Student: The target is a DUF2116 family Zn-ribbon domain-containing protein from Bacteroidota.

Target sequence: MTTTTTRTCKECNQTLNGRKDQKFCSDYCRNAYNNKKNGTVNKYVRHINAILRKNRRILDELNPSGKVTVSLMMMAERGFNFHYYTNTYTTKKGAVYFFCYDRGYLKVDQENYILVRKQEYVK

Starting nanobody, numbered sequentially along the chain: QLQLVESGGGLVQAGGSLRLSCTASGSTDLMGWFRQGPGKEREFVASINWSGRYTYYVDSVKGRFTISRDNAKNTLYLQMNSLKSEDTAVYYCAAITIEGDSPSLHWGKGTRVTVSS

A model of the two together, with the target as the first chain:
């Protein structure tokens, strides 16, 4: 059982004298620590979602008809972020569509993409 | 830093022609033209890949404009024929360089085209 290491509160660093599984000296410190941690995580998640929503908006604006070929230049000019997508779909022939939610894109060569809506790539 | 310098803009009567040039300070993977007319958002005009095999045009200029490049001179061209007043804009040369998997977009300073009626 016994550990000889000094245990301290994760929030305020006071020495803990209670149970070995105690992590905080008070409910106040526990709540403050968890609020900081949850707030930081939520901010990061919102940041990534903002990138993905912008990507989806760009794909939607470039593809009002539901399927179109566009240049990489058109996507880059609008600020499309190629590092972020939600998921992929690989066809039977090995083509890999990338999706930002319900809007997809397929690289057809070094300069061009086919833009699709989610339902249309299944055909 | 890649530098792009446009030339060839000017005043032209409707129905006339102009040829724009853009010289890059180095190699590029994709080059193209954008334009911004008075009170309008910047719009894509045309692009061309390194080999010249793949070109892409906005519908409003198809059949009137021709994009080309001379890789020995690092120069991009836009031949503009049958010009209309709605073609009046500042025309910007654009280029993409790809470093690894990351495209980088580069811009020229623009050249003005005015089409008079």
């Amino acid at each position: 059982m016994t550990t000889t290491t000094t245990r301290t509160c994760k929030e305020c660093n006071q020495t803990l004298n209670g149970r070995k599984d105690q992590k905080f000296c008070s409910d106040y410190c526990r709540n403050a620590y968890n609020n900081k941690k949850n707030g930081t995580v939520n901010k990061y998640v919102r940041h990534i979602n903002a990138i993905l929503r912008k990507n989806r908006r760009i794909l939607d604006e470039l593809n009002p008809s539901g399927k179109v070929t566009v240049s990489l230049m058109m996507m880059a000019e609008r600020g499309f972020n190629f590092h972020y997508y939600t998921n992929t779909y690989t066809t039977k022939k090995g083509a890999v569509y990338f999706f930002c939610y319900d809007r997809g894109y397929l690289k057809v060569d070094q300069e061009n993409y086919i833009l699709v809506r989610k339902q249309e790539y299944v055909k | 830093q890649l530098q792009l310098v446009e030339s060839g803009g000017g005043l032209v009567q409707a129905g006339g022609s102009l040829r724009l040039s853009c010289t890059a300070s180095g190699s590029t993977d994709l080059m193209g033209w954008f334009r911004q007319g008075p009170g309008k958002e910047r719009e894509f005009v045309a692009s061309i890949n390194w080999s010249g095999r793949y070109t892409y045009y906005v519908d409003s200029v198809k059949g009137r404009f021709t994009i080309s490049r001379d890789n020995a001179k690092n120069t991009l061209y836009l031949q503009m024929n049958s010009l209309k007043s709605e073609d009046t804009a500042v025309y910007y040369c654009a280029a993409i360089t790809i470093e690894g998997d990351s495209p980088s977009l580069h811009w020229g300073k623009g050249t003005r085209v005015t089409v008079s009626s």

The structures and effects on binding are all model predictions, with no measurement behind them.

What happens in the first round, when binder alanine 94 goes to isoleucine?

Tutor: Ala94 rests against target Met73. The mutation is expected to hurt badly, so the starting design remains the reference, the one each round builds on until a variant beats it. No reliable complex emerges, perhaps because a branched side chain crowds the methionine.

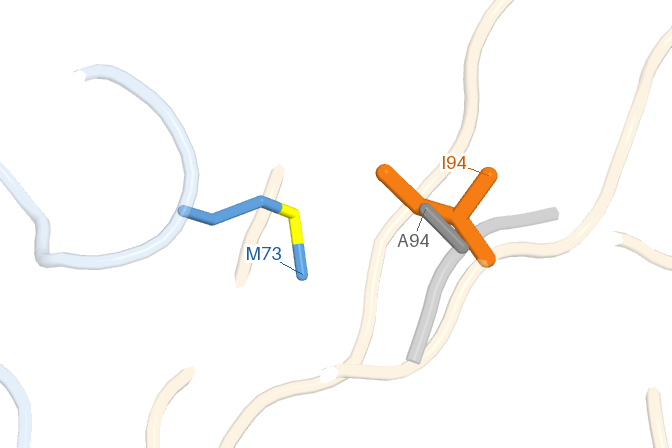
Alanine 94 to isoleucine beside target Met73, with the old side chain gray, the new one orange and the target blue. In every panel, a dashed line is a polar contact in that particular model; only those that persist from model to model count as bonds in the text.

Student: What about glycine 32 to serine, serine 47 to methionine, tyrosine 54 to glycine and tyrosine 56 to tryptophan together?

Tutor: Gly32 grazes target Met73, Ser47 target Ser71 and Met73, and Tyr54 target Asp109 and Asn112. Tyr56 hydrogen-bonds to the target's Thr69 backbone and lies against its Met74. This variant is far less likely to bind, by the model. Its placement is uncertain, and no single mutation can be blamed.

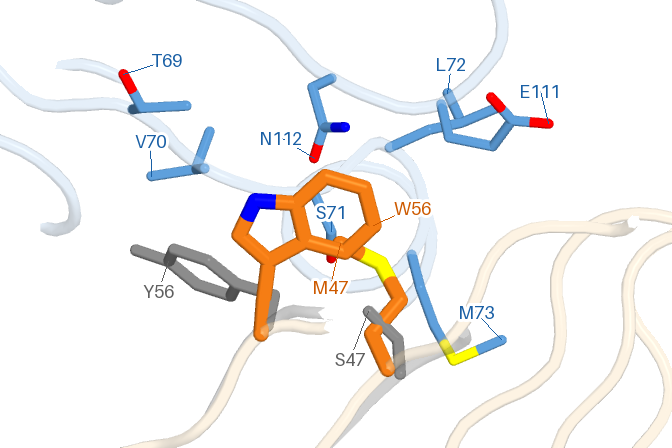
Tyrosine 56 to tryptophan and serine 47 to methionine, overlaid on the reference pose near target Thr69, Ser71 and Met73.

Student: And serine 47 to tyrosine alone?

Tutor: Ser47 only brushes target Ser71 and Met73. Tyrosine is expected to hurt greatly. The model cannot place the binder confidently, which suggests the ring is too large here.

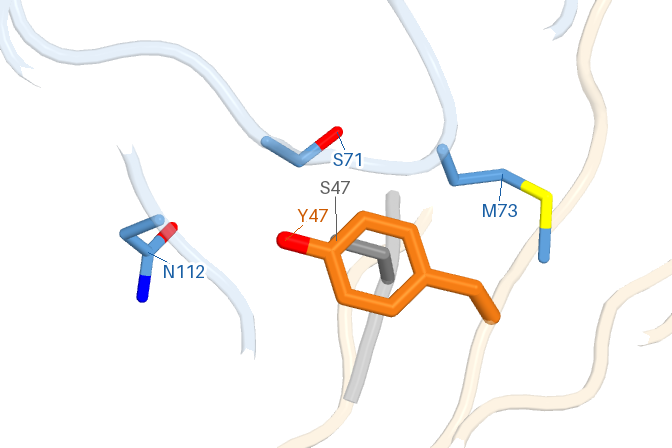
Serine 47 to tyrosine near target Ser71, Met73 and Asn112.

Student: How does tyrosine 54 to serine fare?

Tutor: Tyr54 makes glancing contact with target Asp109 and Asn112. Serine is expected to help, and this variant becomes the reference. Ser54 only skims target Glu111 and Asn112, so the contacts do not explain the gain.

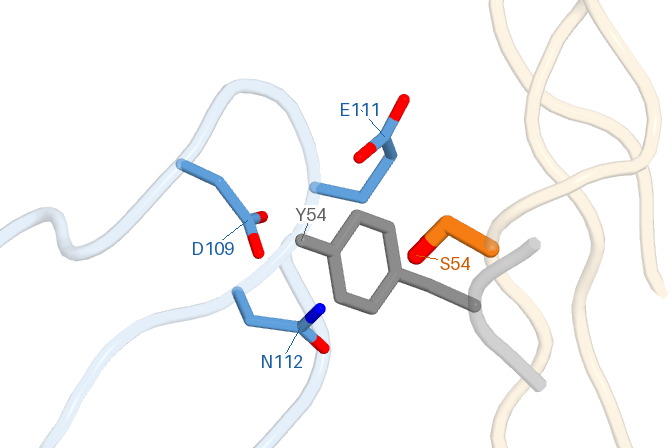
Tyrosine 54 to serine near target Asp109, Glu111 and Asn112.

Student: What of leucine 30 to methionine, glycine 32 to isoleucine, serine 47 to asparagine and alanine 94 to tryptophan?

Tutor: Leu30 sits against target Leu72, Met73 and Glu111. Ala94 meets the same methionine, which Gly32 and Ser47 touch lightly. By the model, binding becomes much less likely, with no dependable pose. Added bulk around target Met73 is a plausible cause, though the mutations cannot be separated.

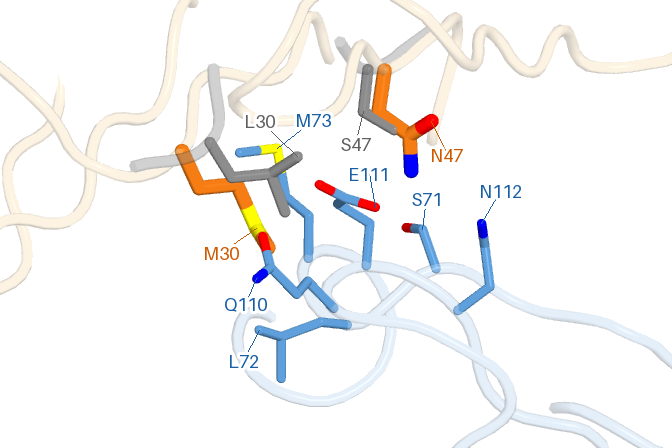
Leucine 30 to methionine and serine 47 to asparagine, overlaid on the reference pose near target Ser71, Met73 and Glu111.

Student: And serine 54 to glutamine?

Tutor: Ser54 lies at the fringe of target Glu111 and Asn112. Glutamine is expected to hurt. It just reaches target Asp109 and Glu111, and such faint contacts offer no clear reason.

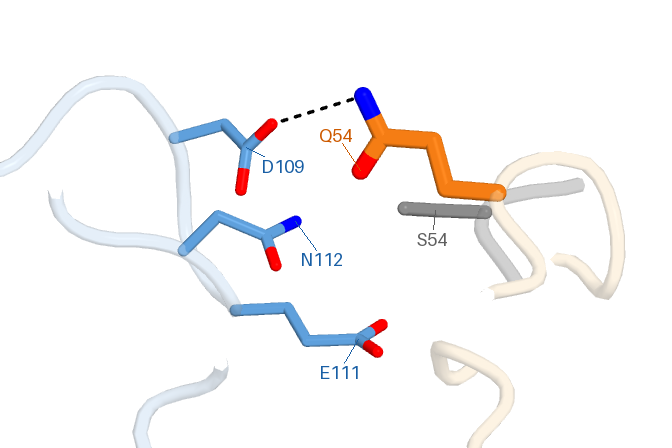
Serine 54 to glutamine near target Asp109, Glu111 and Asn112.

Student: What does methionine 31 to asparagine do?

Tutor: Met31 hardly touches target Met73. The variant is far less likely to bind, by the model, and has no trustworthy pose. So small a contact cannot account for that; the methionine may support the binder's own loop.

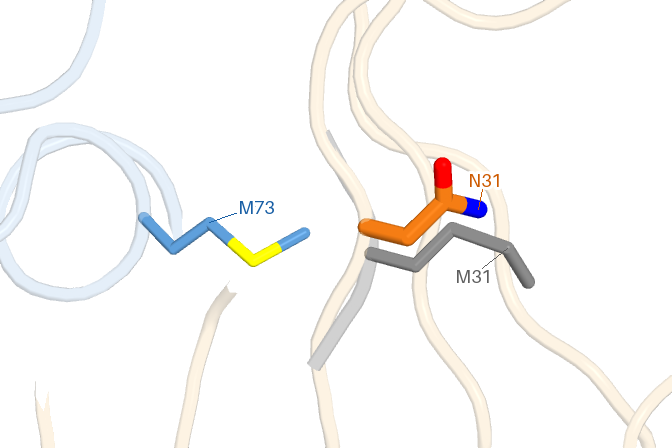
Methionine 31 to asparagine beside target Met73.

Student: How about aspartate 29 to serine, leucine 30 to valine, asparagine 49 to aspartate and tryptophan 50 to arginine?

Tutor: Asp29 and Trp50 have no lasting target contact. Leu30 meets target Leu72, Met73 and Glu111, and Asn49 leans on that glutamate too. The set is expected to help and becomes the reference, with Ser54 retained.

Ser29 and the backbone of Arg50 now hydrogen-bond to target Glu111. Val30 keeps target Met73 and Glu111, while Asp49 stays against the glutamate despite their like charges. Binder Ser47 and Leu105 also settle onto target Met73, and Tyr56 onto target Ser71. The new bonds and packing may outweigh the repulsion, but no one mutation can take the credit.

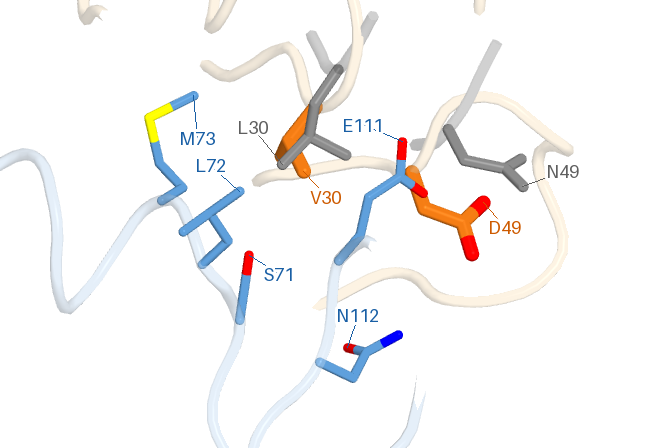
Leucine 30 to valine and asparagine 49 to aspartate near target Leu72, Met73 and Glu111.

Student: What follows from glycine 32 to arginine?

Tutor: Gly32 sits just within reach of target Met73. Arginine is expected to hurt severely. No convincing complex forms, probably because a long, charged side chain fits poorly beside that nonpolar residue.

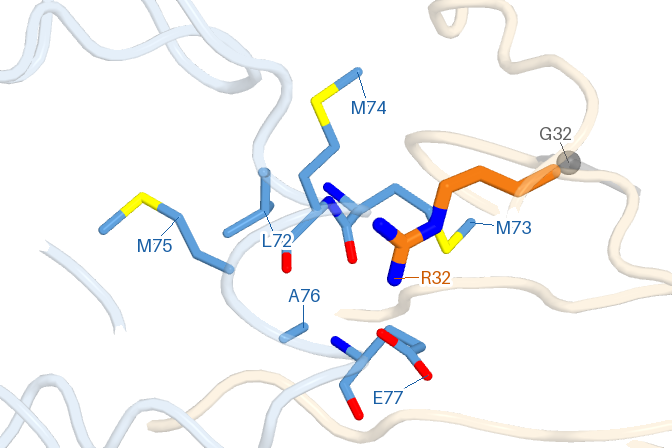
Glycine 32 to arginine, overlaid on the reference pose near target Met73, Met74 and Glu77.

Student: And tyrosine 56 to valine, alanine 94 to isoleucine, isoleucine 96 to tryptophan and isoleucine 98 to histidine?

Tutor: Tyr56 now covers target Val70, Ser71 and Met74 and hydrogen-bonds to target Asn112. Ala94 contacts target Met73, Ile96 target Leu72 and Met73, and Ile98 grazes target Leu72 and Gln110. The model makes binding far less likely and leaves the pose unresolved. Ile94 was damaging alone earlier, so it may contribute.

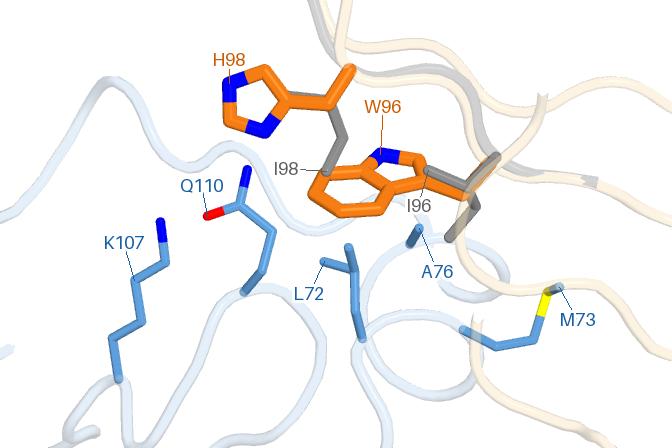
Isoleucine 96 to tryptophan and isoleucine 98 to histidine, overlaid on the reference pose near target Leu72, Met73 and Gln110.

Student: What about valine 30 to isoleucine, tyrosine 56 to glutamate, alanine 95 to valine and leucine 105 to phenylalanine?

Tutor: Val30 rests on target Met73 and Glu111, and Leu105 on target Met73 and Glu77. Ala95 brushes that methionine, and Tyr56 has the contacts just described. This round is expected to hurt a great deal, and yields no reliable pose. Trading an aromatic ring for a charge may cost packing, but that effect is not isolated.

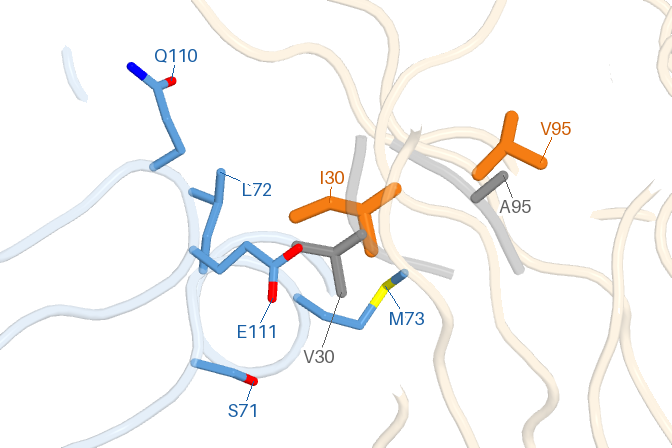
Valine 30 to isoleucine and alanine 95 to valine near target Leu72, Met73 and Glu111.

Student: And methionine 31 to phenylalanine, aspartate 49 to lysine, tyrosine 56 to asparagine and proline 103 to leucine?

Tutor: Met31 skims target Met73, Asp49 adjoins target Glu111, Tyr56 spans target Val70, Ser71, Met74 and Asn112, and Pro103 lies on target Leu72 and Phe82. The variant is much less likely to bind, by the model.

Phe31 still only skims, and Lys49 meets the glutamate without a salt bridge. Asn56 keeps just the bond to target Asn112, and Leu103 loses target Phe82. Hydrogen bonds from Ser29 to target Glu111 and Ser102 to target His83 also vanish. The losses probably add up.

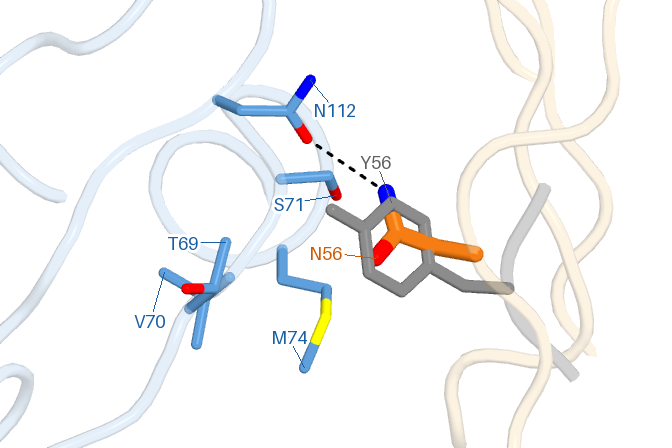
Tyrosine 56 to asparagine near target Val70, Ser71, Met74 and Asn112.

Student: How does glycine 32 to tyrosine turn out?

Tutor: Gly32 has only its light touch on target Met73. Tyrosine is expected to hurt heavily, with no credible pose. Every variant that adds a side chain here fares badly, suggesting there is little room.

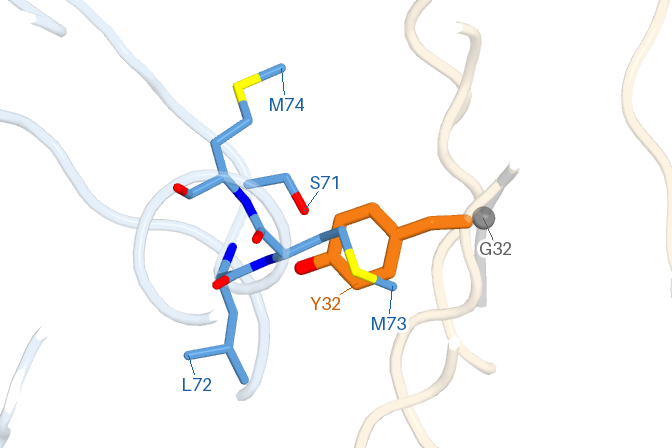
Glycine 32 to tyrosine, overlaid on the reference pose near target Ser71, Met73 and Met74.

Student: What about valine 30 to isoleucine by itself?

Tutor: Val30 fits against target Met73 and Glu111. By the model, isoleucine makes binding far less likely. Ile30 keeps both contacts and adds target Leu72, but binder Tyr56 loses its hydrogen bond to target Asn112. One extra carbon may shift the binder enough to disturb another part of the interface.

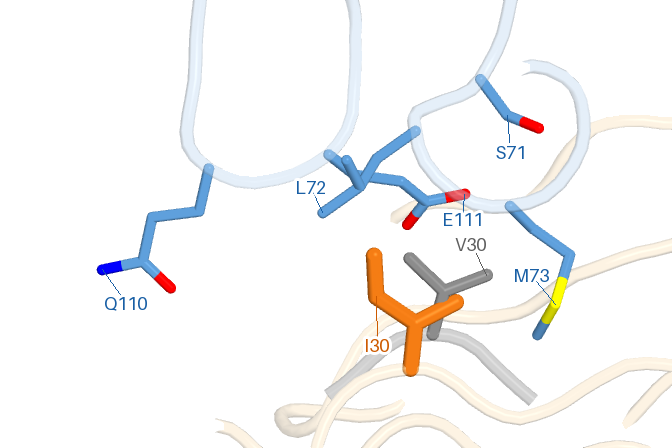
Valine 30 to isoleucine near target Leu72, Met73 and Glu111.

Student: And methionine 31 to arginine?

Tutor: Met31 is marginally in contact with target Met73. Arginine is expected to hurt. It presses on that methionine, hydrogen-bonds to the target's Gln110 backbone and forms a salt bridge with its Glu111, and binder Ser47 gains hydrogen bonds too. However, Ser29 loses its bond to the glutamate and Val30 loses its packing, so the new contacts seem to displace more useful ones.

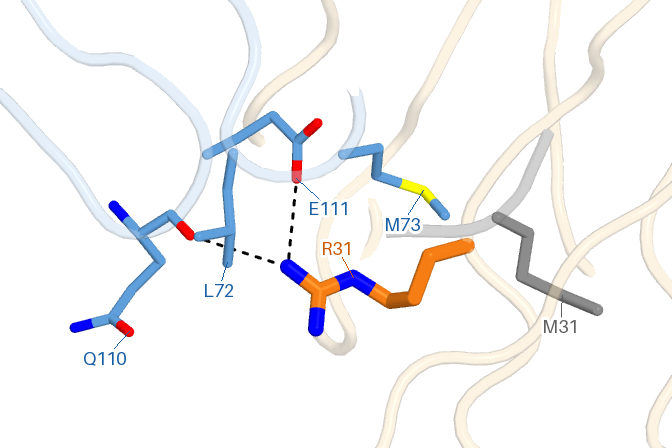
Methionine 31 to arginine near target Met73, Gln110 and Glu111.

Student: What does serine 47 to histidine bring?

Tutor: In this reference, Ser47 sits against target Met73. The variant is less likely to bind, by the model. His47 hydrogen-bonds to target Ser71 and lies against it and target Met74, while binder Tyr56 loses both residues and its bond to target Asn112. The two rings appear to compete for one surface.

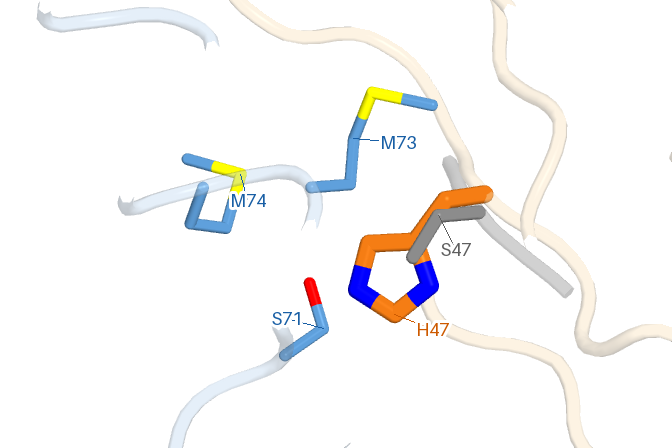
Serine 47 to histidine near target Ser71, Met73 and Met74.

Student: And aspartate 49 to serine?

Tutor: Asp49 lies against target Glu111, bringing two negative charges close. Serine is expected to hurt. It scarcely reaches the glutamate, so the lost contact may matter more than the relieved repulsion.

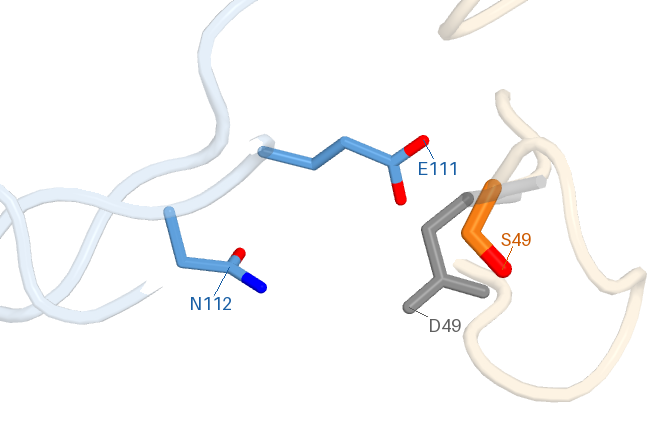
Aspartate 49 to serine near target Glu111 and Asn112.

Student: How about tyrosine 56 to histidine?

Tutor: Tyr56 lies across target Val70, Ser71 and Met74 and hydrogen-bonds to target Asn112. Binding is less likely, by the model. His56 retains only target Ser71 and Met74, presumably because the smaller ring lacks tyrosine's reach.

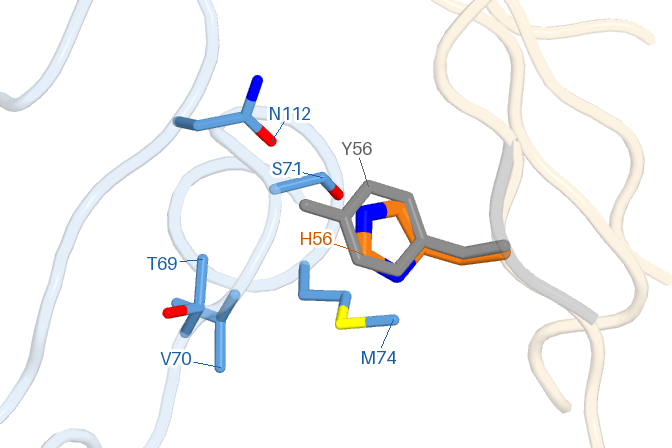
Tyrosine 56 to histidine near target Val70, Ser71, Met74 and Asn112.

Student: And serine 54 to tyrosine?

Tutor: Ser54 now only grazes target Asn112. Tyrosine is expected to help, and this variant becomes the reference. Its ring settles against that asparagine. Binder Asp49 gains a hydrogen bond to the same residue, though it nears the like charge of target Asp109, and Tyr56 extends onto target Thr69. Serine was favored here earlier, so the preference probably depends on the intervening mutations at 29, 30, 49 and 50.

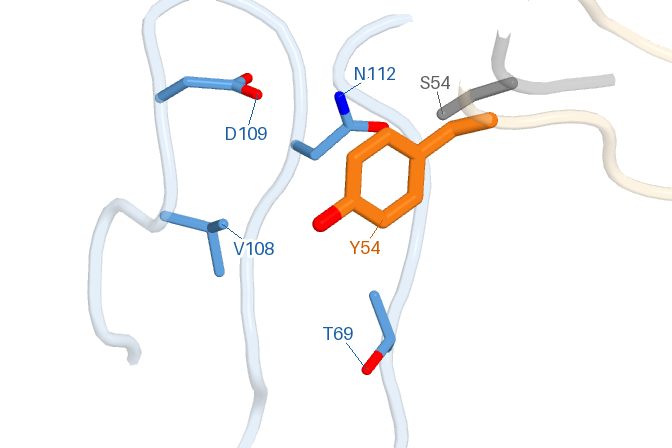
Serine 54 to tyrosine near target Thr69, Asp109 and Asn112.

Student: Which design ranks highest overall?

Tutor: That latest reference: QLQLVESGGGLVQAGGSLRLSCTASGSTSVMGWFRQGPGKEREFVASIDRSGRYTYYVDSVKGRFTISRDNAKNTLYLQMNSLKSEDTAVYYCAAITIEGDSPSLHWGKGTRVTVSS

It differs from the start by Ser29, Val30, Asp49 and Arg50. By the model it is far more likely to bind, although confidence in its interface is only moderate.

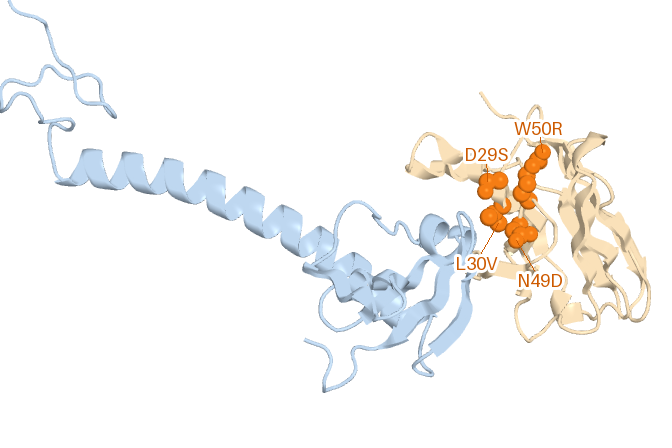
The whole final complex, with the target pale blue, the binder pale orange and side chains that differ from the start as orange spheres.

Student: What does this target want from a binder?

Tutor: The predictions favor a close, mostly nonpolar fit around target Met73, supplied by binder Val30, Phe34, Ser47, Ala94, Ile96 and Leu105. Alongside it, Phe44 meets target Met74, Pro103 target Leu72 and Phe82, and Trp107 target Glu77, though none of those three is varied alone.

They favor tyrosine at binder position 56, where it both covers the target's Thr69 to Ser71 stretch and bonds to its Asn112. The target's polar patch at Glu111 and Asn112 suits hydrogen bonds from Ser29, Asp49 and the Arg50 backbone, with Tyr54 preferred in that setting.

They disfavor enlarging binder Gly32, Ser47 or Ala94, putting isoleucine at 30, replacing Met31, or shrinking Asp49 or Tyr56. Even an added salt bridge can leave a design less likely to bind, by the model, when existing contacts are lost with it.